Designing a minibinder for the small subunit of 3-isopropylmalate dehydratase

The starting design is a helical minibinder of 82 residues that lays its fourth helix against its target, the small subunit of a bacterial 3-isopropylmalate dehydratase.

Starting design: PSIVLKHIIDMTTLVNKGNYEALREAIKEFAKELEKYFGADKVEKLKKKLLKVVDKFEDGEYEPKQAIMDIVAIIFAFFEEN

Target: MIVEGSVLAIPRANIDTDQIIPARYLTRIDAAGMGVHLFEGMPDGERLLAQHPGASIVVTGENFGCGSSREHAAWALLDRGFKAVIAPSFARIFHENAYTNALVPVIVPQTIVDGLMSARHIAIDVDGETLRADGGEPIPFGLDALRKHFILGGGFLNYLNAKIPAVRAWEAAR

Modelled complex:
Amino acid sequence: MIVEGSVLAIPRANIDTDQIIPARYLTRIDAAGMGVHLFEGMPDGERLLAQHPGASIVVTGENFGCGSSREHAAWALLDRGFKAVIAPSFARIFHENAYTNALVPVIVPQTIVDGLMSARHIAIDVDGETLRADGGEPIPFGLDALRKHFILGGGFLNYLNAKIPAVRAWEAAR
Amino acid sequence: PSIVLKHIIDMTTLVNKGNYEALREAIKEFAKELEKYFGADKVEKLKKKLLKVVDKFEDGEYEPKQAIMDIVAIIFAFFEEN
Repeated sequence: MIVEGSVLAIPRANIDTDQIIPARYLTRIDAAGMGVHLFEGMPDGERLLAQHPGASIVVTGENFGCGSSREHAAWALLDRGFKAVIAPSFARIFHENAYTNALVPVIVPQTIVDGLMSARHIAIDVDGETLRADGGEPIPFGLDALRKHFILGGGFLNYLNAKIPAVRAWEAAR
Repeated sequence: PSIVLKHIIDMTTLVNKGNYEALREAIKEFAKELEKYFGADKVEKLKKKLLKVVDKFEDGEYEPKQAIMDIVAIIFAFFEEN
């Protein structure tokens, strides 16, 4: 699985879930239409998105997705067309929500993140756990060995749905 | 109803109660039932993976949701691989 696209660089630490998706949208039960509200909690959010139309990779500072635990932050990113976030670290609950929703959470050291802020295009090899900026040298990263399969399956529910036939076949045959 | 789903529901209930010993016993009972169909070596590997999740959950490394998701993912992968 290759995840690739142009970059939206946000060189800021501690971008919280209110900045990603304002709390007034938390009553929604699915991801549909949430992408239009992405980064509404940031003063410059609309401008950043307008300057990077069609961007699918976020490159940002440490502790991305901090604050309250809301799956809506991952939904807003995905519905807007983002496929991955590259940061020095993620808040714990956002990190888990990214895996379960197949938003690729790439952790690399701050010094590498700083170099990626000027990249125009990034290609992420999810299986190989490497990325390349602008066709450059491969940069390794790590994914949780189990949760990587949630990404490869298109999210936790899709991962389970793809495996149900094997479970049903065993139950019918026994 | 699905036999696998029934076992997963029972394990989920025990995760949410924080009953680590009952959860380990539920995993062992599920593994013993599967030995009839897959052979002891494959099922022992499954059982060890599931019990490792319980150890991490008991040690505070996992929230209940993460423990449940890992248990379900490991069980479903077992049926696909075997």

That helix covers a hydrophobic patch including the target's Leu146, Phe150, Phe156 and Tyr159, with salt bridges to Arg147 and Lys163. The binder's first residues and second helix gather around the target's Trp170, Glu171 and Arg174.

Every structure and change in binding here is predicted by computation, not measured. Each design alters the baseline, the best design so far. Swapped residues always belong to the binder, and the partners they touch to the target.

The binder's Tyr37 rests on Trp170 and hydrogen-bonds to Arg174, while Ala73 touches Leu146, Phe150 and Tyr159. Is phenylalanine in place of Tyr37, with glycine in place of Ala73, deleterious to binding? Yes, it is predicted to be. No reliable pose emerges, so contacts cannot explain why, though phenylalanine lacks tyrosine's hydrogen-bonding hydroxyl.

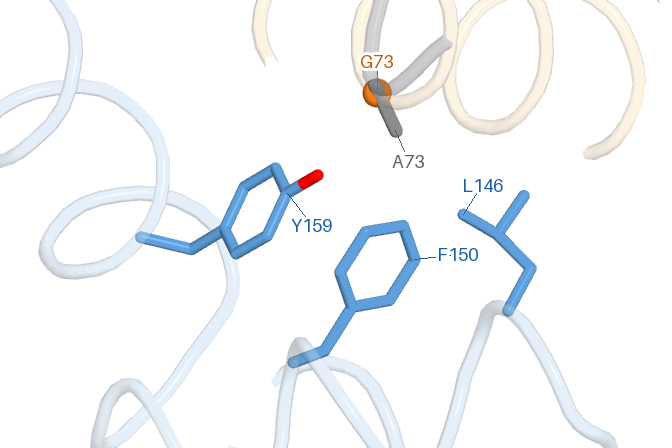
Glycine in place of Ala73, with the old side chain gray, the new residue orange and the target's Leu146, Phe150 and Tyr159 blue. Dashes in these pictures mark polar contacts in a single prediction; the discussion ignores those that don't recur across predictions.

On the fourth helix, Gln66 touches Glu96 and Glu80 pairs with Lys163. Is a design with methionine in place of Gln66 and serine in place of Glu80 an improvement over the baseline? Yes, a predicted improvement, and both swaps are kept. Met66 reaches Thr100 and Arg147 as well as Glu96, while Ser80 touches Lys163 without a salt bridge. Methionine's wider packing may outweigh the lost charge pair.

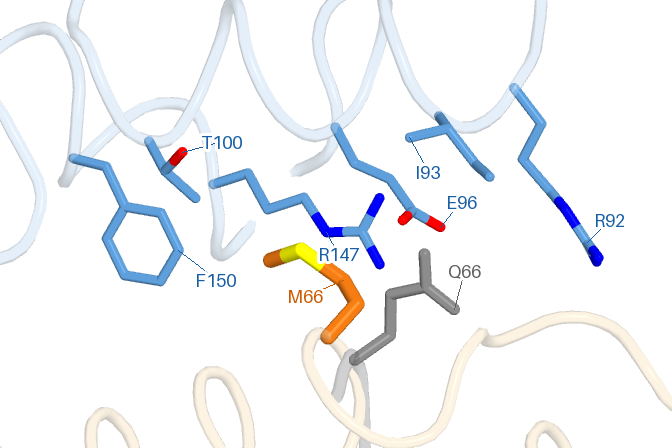
Methionine in place of Gln66, near the target's Glu96, Thr100 and Arg147.

In the same helix, Ile74 leans on Leu146. Is the effect of lysine in place of Ile74 on affinity positive, negative or null? Negative, as modelled. Lys74 finds no lasting partner, the binder's Met66 loses Thr100, and its Asp70 loses a salt bridge to Arg147. A charge probably suits the greasy Leu146 surface poorly.

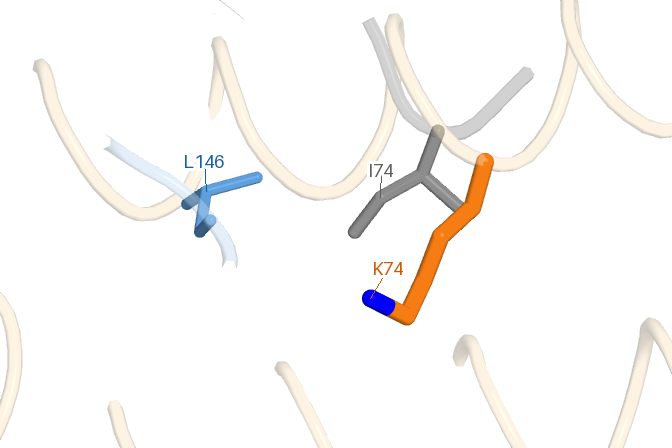
Lysine in place of Ile74, near the target's Leu146.

Leu5, in the first helix, grazes Glu171, while Asp70 touches Leu146 and pairs with Arg147. Can valine in place of Leu5, with asparagine in place of Asp70, be regarded as beneficial? No, it is computed to be detrimental. Val5 still grazes Glu171, but neutral Asn70 gives up the salt bridge and meets Phe150. The binder's Lys56 gains a bridge to Asp144, while its Glu61 comes near that like charge. Losing the Arg147 pairing may let the interface slip.

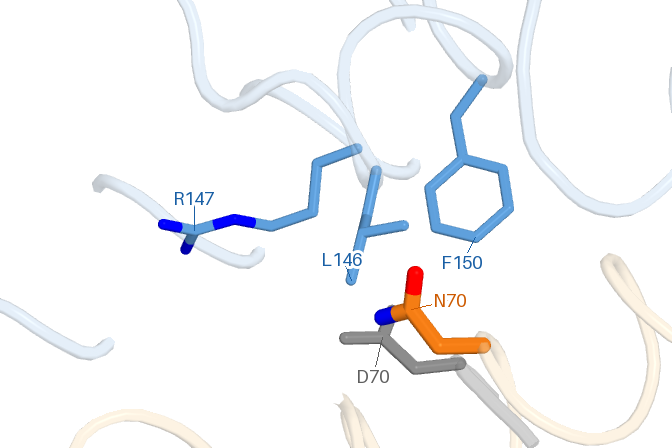
Asparagine in place of Asp70, near the target's Leu146, Arg147 and Phe150.

In the baseline, Ala73 touches Phe150 and Tyr159, and Leu5 skims Glu171. Is methionine in place of Leu5, with glycine in place of Ala73, an improvement or a regression? A predicted improvement, and the new baseline. Met5 remains marginal, and Gly73 keeps only alanine's backbone hydrogen bond to Tyr159. The contacts do not explain the gain, but glycine is evidently tolerable, which casts suspicion on Phe37 in the earlier pairing.

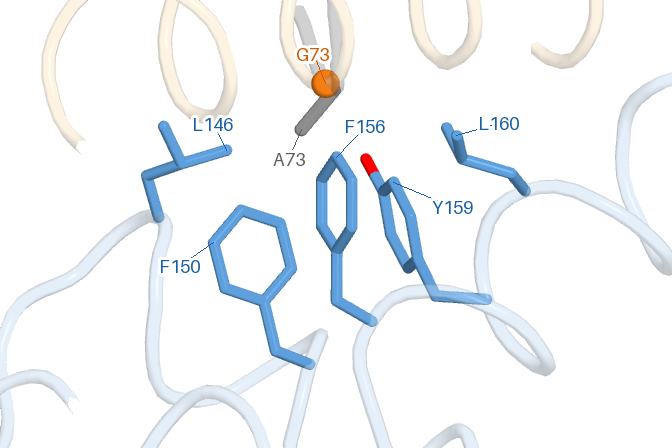
Glycine in place of Ala73, near the target's Phe150, Phe156 and Tyr159.

Met66 lies against Glu96, Thr100 and Arg147, and Phe79, late in the fourth helix, against Ala166, Val167 and Trp170. What is the net effect of leucine in place of Met66 and isoleucine in place of Phe79? A large loss in predicted binding. The pose is too uncertain to read, though both branched replacements may lack the necessary reach.

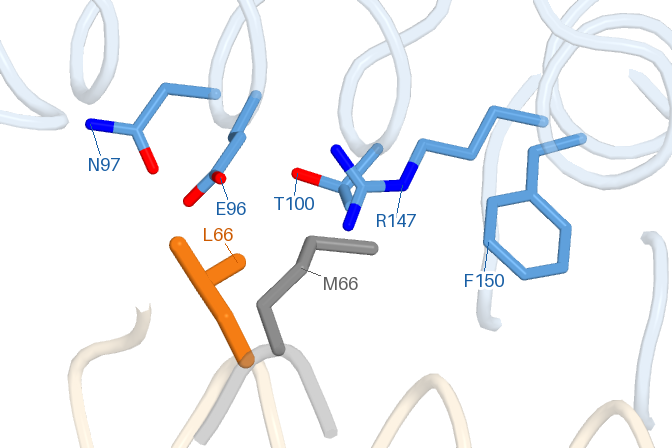
Leucine in place of Met66, near the target's Glu96, Thr100 and Arg147.

Ala77, also in that helix, only brushes Tyr159 and Lys163. Is serine in place of Ala77 deleterious to binding? Yes, according to the prediction. The contacts are unchanged; perhaps the hydroxyl is partly shielded from water without gaining a partner.

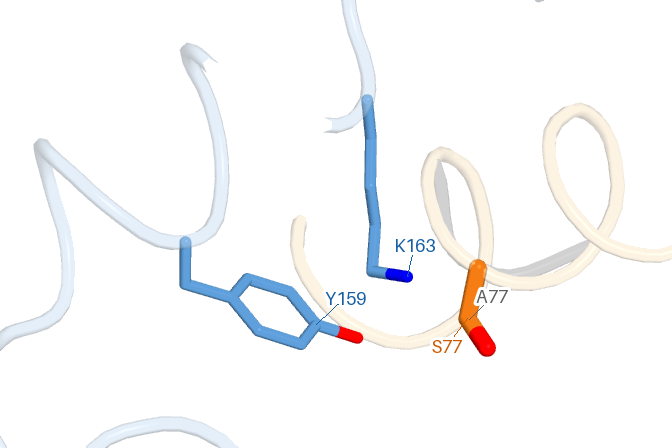
Serine in place of Ala77, near the target's Tyr159 and Lys163.

In the binder's loops, Phe38 touches Trp170 and the Glu61 backbone hydrogen-bonds to Arg92. Does leucine in place of each improve on the baseline? No, it is a predicted step backward. Both contacts survive, but the binder's Phe79 loses Ala166. An aromatic ring may fit beside Trp170 better, although either swap could be responsible.

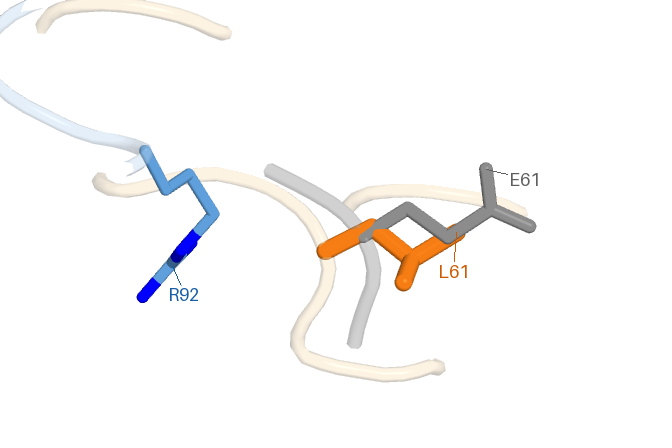
Leucine in place of Glu61, near the target's Arg92.

Ile3, in the first helix, meets Glu171 and Arg174, while Met69, in the fourth, touches Thr100 and Phe156. Is the effect of valine in place of Ile3 and isoleucine in place of Met69 positive, negative or null? Positive for computed affinity, so both carry forward. Val3 keeps the same partners and Ile69 adds Phe150, suggesting that its branched shape fills this aromatic patch better.

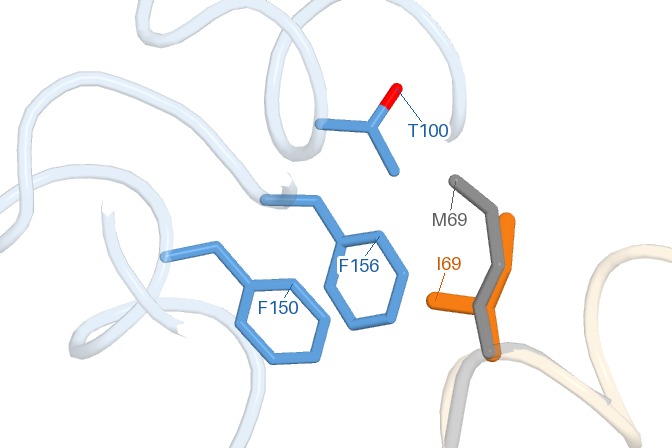
Isoleucine in place of Met69, near the target's Thr100, Phe150 and Phe156.

Along the fourth helix, Lys65 pairs with the target's Glu71, Asp70 pairs with Arg147, and Val72 touches Phe156 and Leu160. Can arginine in place of Lys65, isoleucine in place of Asp70 and phenylalanine in place of Val72 be regarded as beneficial? No, together they are predicted to be highly detrimental. Arg65 adds a hydrogen bond to Asn97, Ile70 touches Arg147 but cannot pair with its charge, and Phe72 gains no partners. The missing bridge or the added bulk could be to blame.

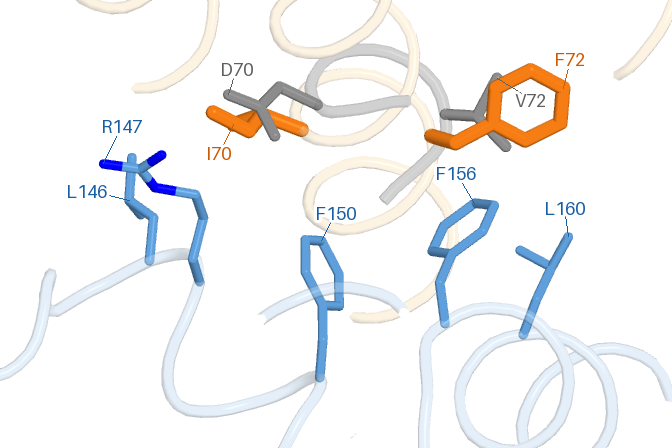
Isoleucine in place of Asp70 and phenylalanine in place of Val72, near the target's Leu146, Arg147, Phe156 and Leu160.

Glu61 now only skims Arg92, while Met66 still spans Glu96, Thr100 and Arg147. Is glycine in place of Glu61, with leucine in place of Met66, an improvement or a regression? A large predicted regression. Gly61 stays marginal and Leu66 holds only Glu96, although the binder's Tyr62 gains a hydrogen bond to Arg147. Reduced packing is a plausible cause, as is a looser loop.

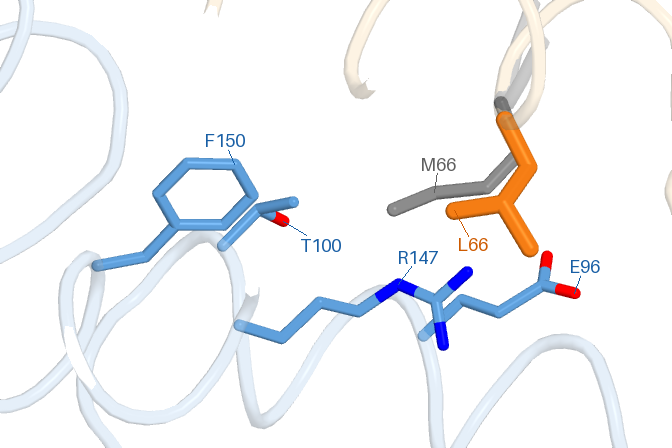
Leucine in place of Met66, with the target's Glu96, Thr100, Arg147 and Phe150.

In that loop, the baseline's Tyr62 lightly touches Arg92 and Arg147. What is the net effect of isoleucine in place of Tyr62? A gain in modelled binding, and the swap stays. Ile62 brushes the same residues plus Glu96, too little change to explain the result.

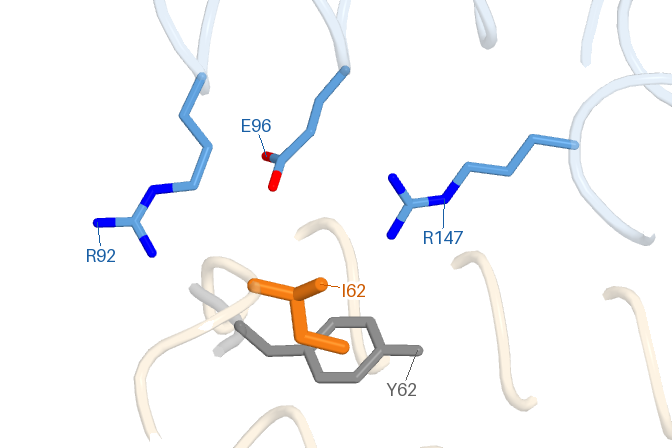
Isoleucine in place of Tyr62, near the target's Arg92, Glu96 and Arg147.

On the fourth helix, Phe76 covers Leu160, Lys163, Ile164 and Val167, while Ala77 grazes Tyr159 and Lys163. Is valine in place of Phe76, with leucine in place of Ala77, deleterious? No, it is predicted to be advantageous, and both are kept. Val76 trades Ile164 for Tyr159, and Leu77 reaches His149. The binder's Ser80 gains a hydrogen bond to Lys163, though its Val72 loses Leu160. Redistributing the bulk may seat the helix better.

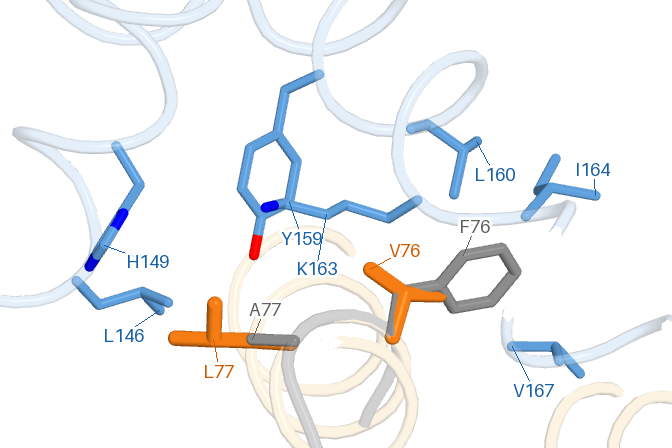
Valine in place of Phe76 and leucine in place of Ala77, near the target's His149, Tyr159, Lys163 and Val167.

Near the chain's start, Ser2 hydrogen-bonds to Glu171, while Met66 retains its usual partners. Is proline in place of Ser2, with leucine in place of Met66, an improvement? No, it is a large step backward in predicted binding. Pro2 turns to Trp170, the binder's Val3 loses Glu171 and Arg174, and Leu66 misses Thr100. Either site could contribute, but leucine at 66 is a recurring suspect.

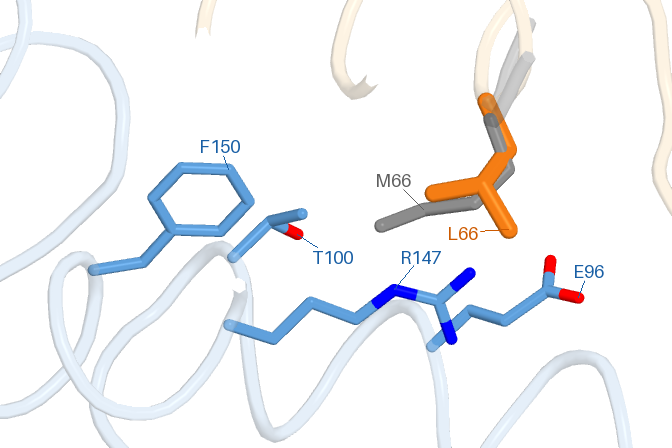
Leucine in place of Met66, beside the target's Glu96, Thr100 and Arg147.

Phe79 rests on Ala166, Val167 and Trp170, and Ser80 hydrogen-bonds to Lys163. Is the effect of tryptophan in place of Phe79 and glutamate in place of Ser80 positive, negative or null? Negative for expected affinity. Glu80 restores the salt bridge, but Trp79 loses Ala166 and the binder's Leu34 leaves Trp170. The larger ring may crowd this corner.

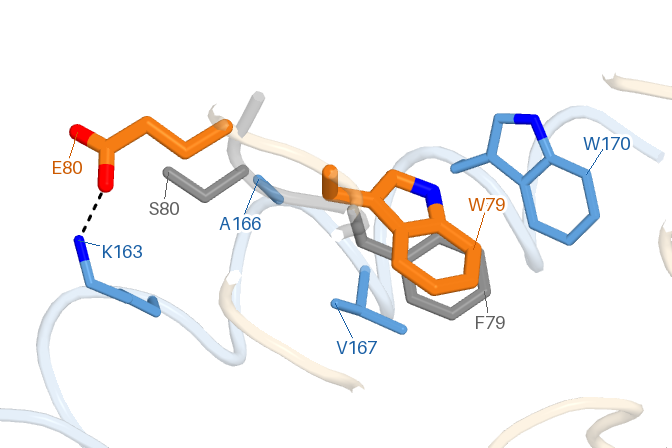
Tryptophan in place of Phe79 and glutamate in place of Ser80, near the target's Lys163, Ala166, Val167 and Trp170.

Ser2 bonds to Glu171, and Ile74 touches Leu146. Can valine in place of each be regarded as beneficial? No, it is predicted to be inconsequential, and the baseline stands. Val74 keeps Leu146 and Val2 meets Trp170, while a backbone bond to Glu171 passes from the binder's Val3 to its Met5. Gains and losses seem to cancel.

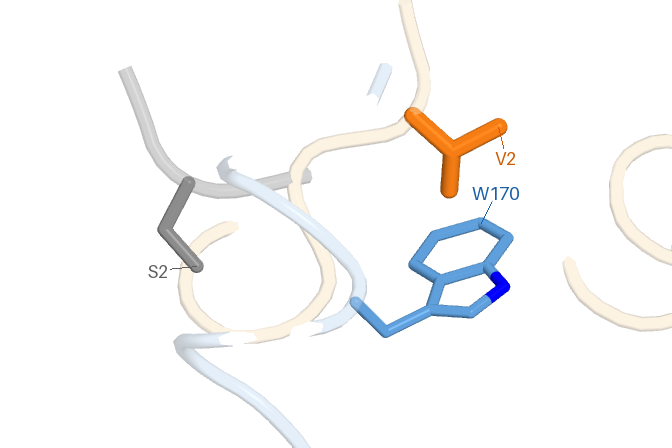
Valine in place of Ser2, near the target's Trp170, with the old binder laid onto the new pose.

Pro1 grazes Glu171 and Arg174, the loop residue Glu63 touches Ile93, and Ile74 meets Leu146. Is serine in place of both Pro1 and Glu63, with leucine in place of Ile74, an improvement or a regression? A computed improvement, and all are kept. Ser1 makes a backbone hydrogen bond to Arg174, Ser63 hydrogen-bonds to Glu96, and Leu74 retains Leu146. The new bonds may outweigh one lost between the binder's Ser80 and the target's Lys163.

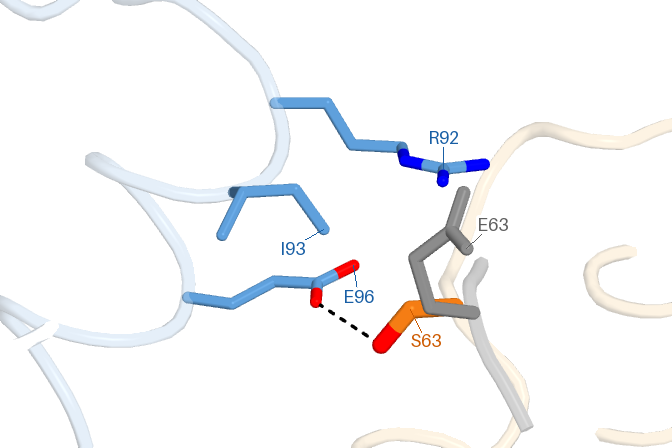
Serine in place of Glu63, near the target's Arg92, Ile93 and Glu96.

Val4, in the first helix, sits against Val167 and Trp170, its backbone bonded to Glu171, and Lys65 pairs with the target's Glu71. What is the net effect of threonine in place of Val4 and arginine in place of Lys65? Essentially none on predicted binding, so neither is kept. Thr4 loses Trp170 but adds a hydrogen bond to Glu171, and Arg65 adds one to Asn97. The polar gains may merely offset the lost packing.

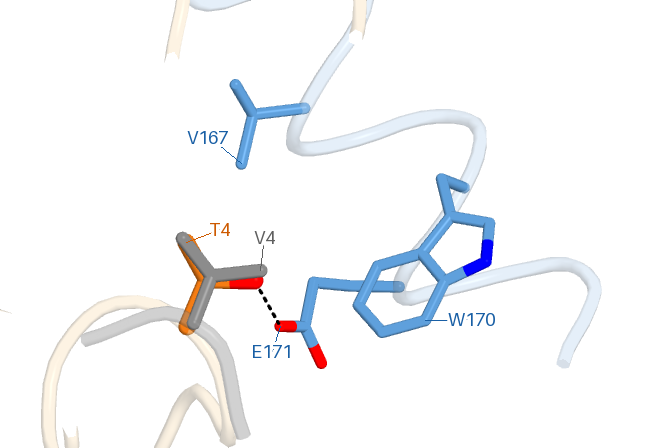
Threonine in place of Val4, near the target's Val167, Trp170 and Glu171.

The best design overall is therefore the one that introduces Ser1, Ser63 and Leu74, while inheriting Val3, Met5, Ile62, Met66, Ile69, Gly73, Val76, Leu77 and Ser80. It is predicted to bind far better than the start, with a confidently modelled interface.

Final design: SSVVMKHIIDMTTLVNKGNYEALREAIKEFAKELEKYFGADKVEKLKKKLLKVVDKFEDGEISPKMAIIDIVGLIVLFFSEN

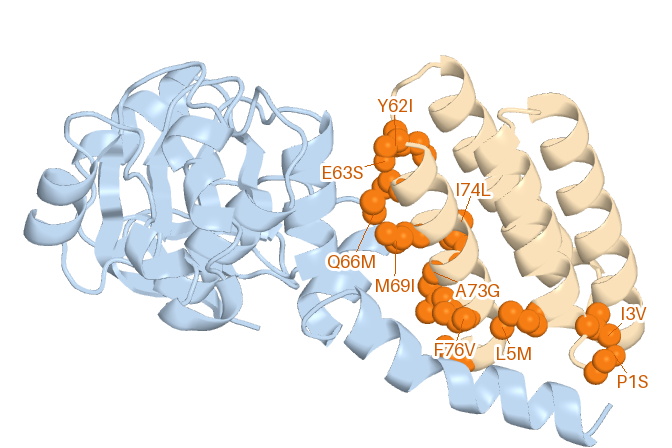
The final complex, with the target pale blue, the binder pale orange and side chains that differ from the start as orange spheres.

Against this target, the predictions favor a helix with a closely fitted hydrophobic face. That means methionine at 66 reaching Thr100 and Arg147, isoleucine at 69 on Phe150 and Phe156, valine at 72, a tiny residue at 73 beside Tyr159, an aliphatic side chain at 74 on Leu146, and valine at 76 paired with leucine at 77. Around the target's Trp170, they favor keeping the binder's Val4, Leu34, Tyr37, Phe38 and Phe79. Polar contacts frame this core: aspartate at 70 for Arg147, a positive charge at 65 for Glu71, serine at 63 for Glu96, and the backbone of the first residues for Glu171 and Arg174.

The predictions disfavor lysine at 74 and serine at 77. They also argue against leucine at 66, removing the charge at 70 and replacing the aromatic residues around Trp170, although those swaps appear only in combination with others.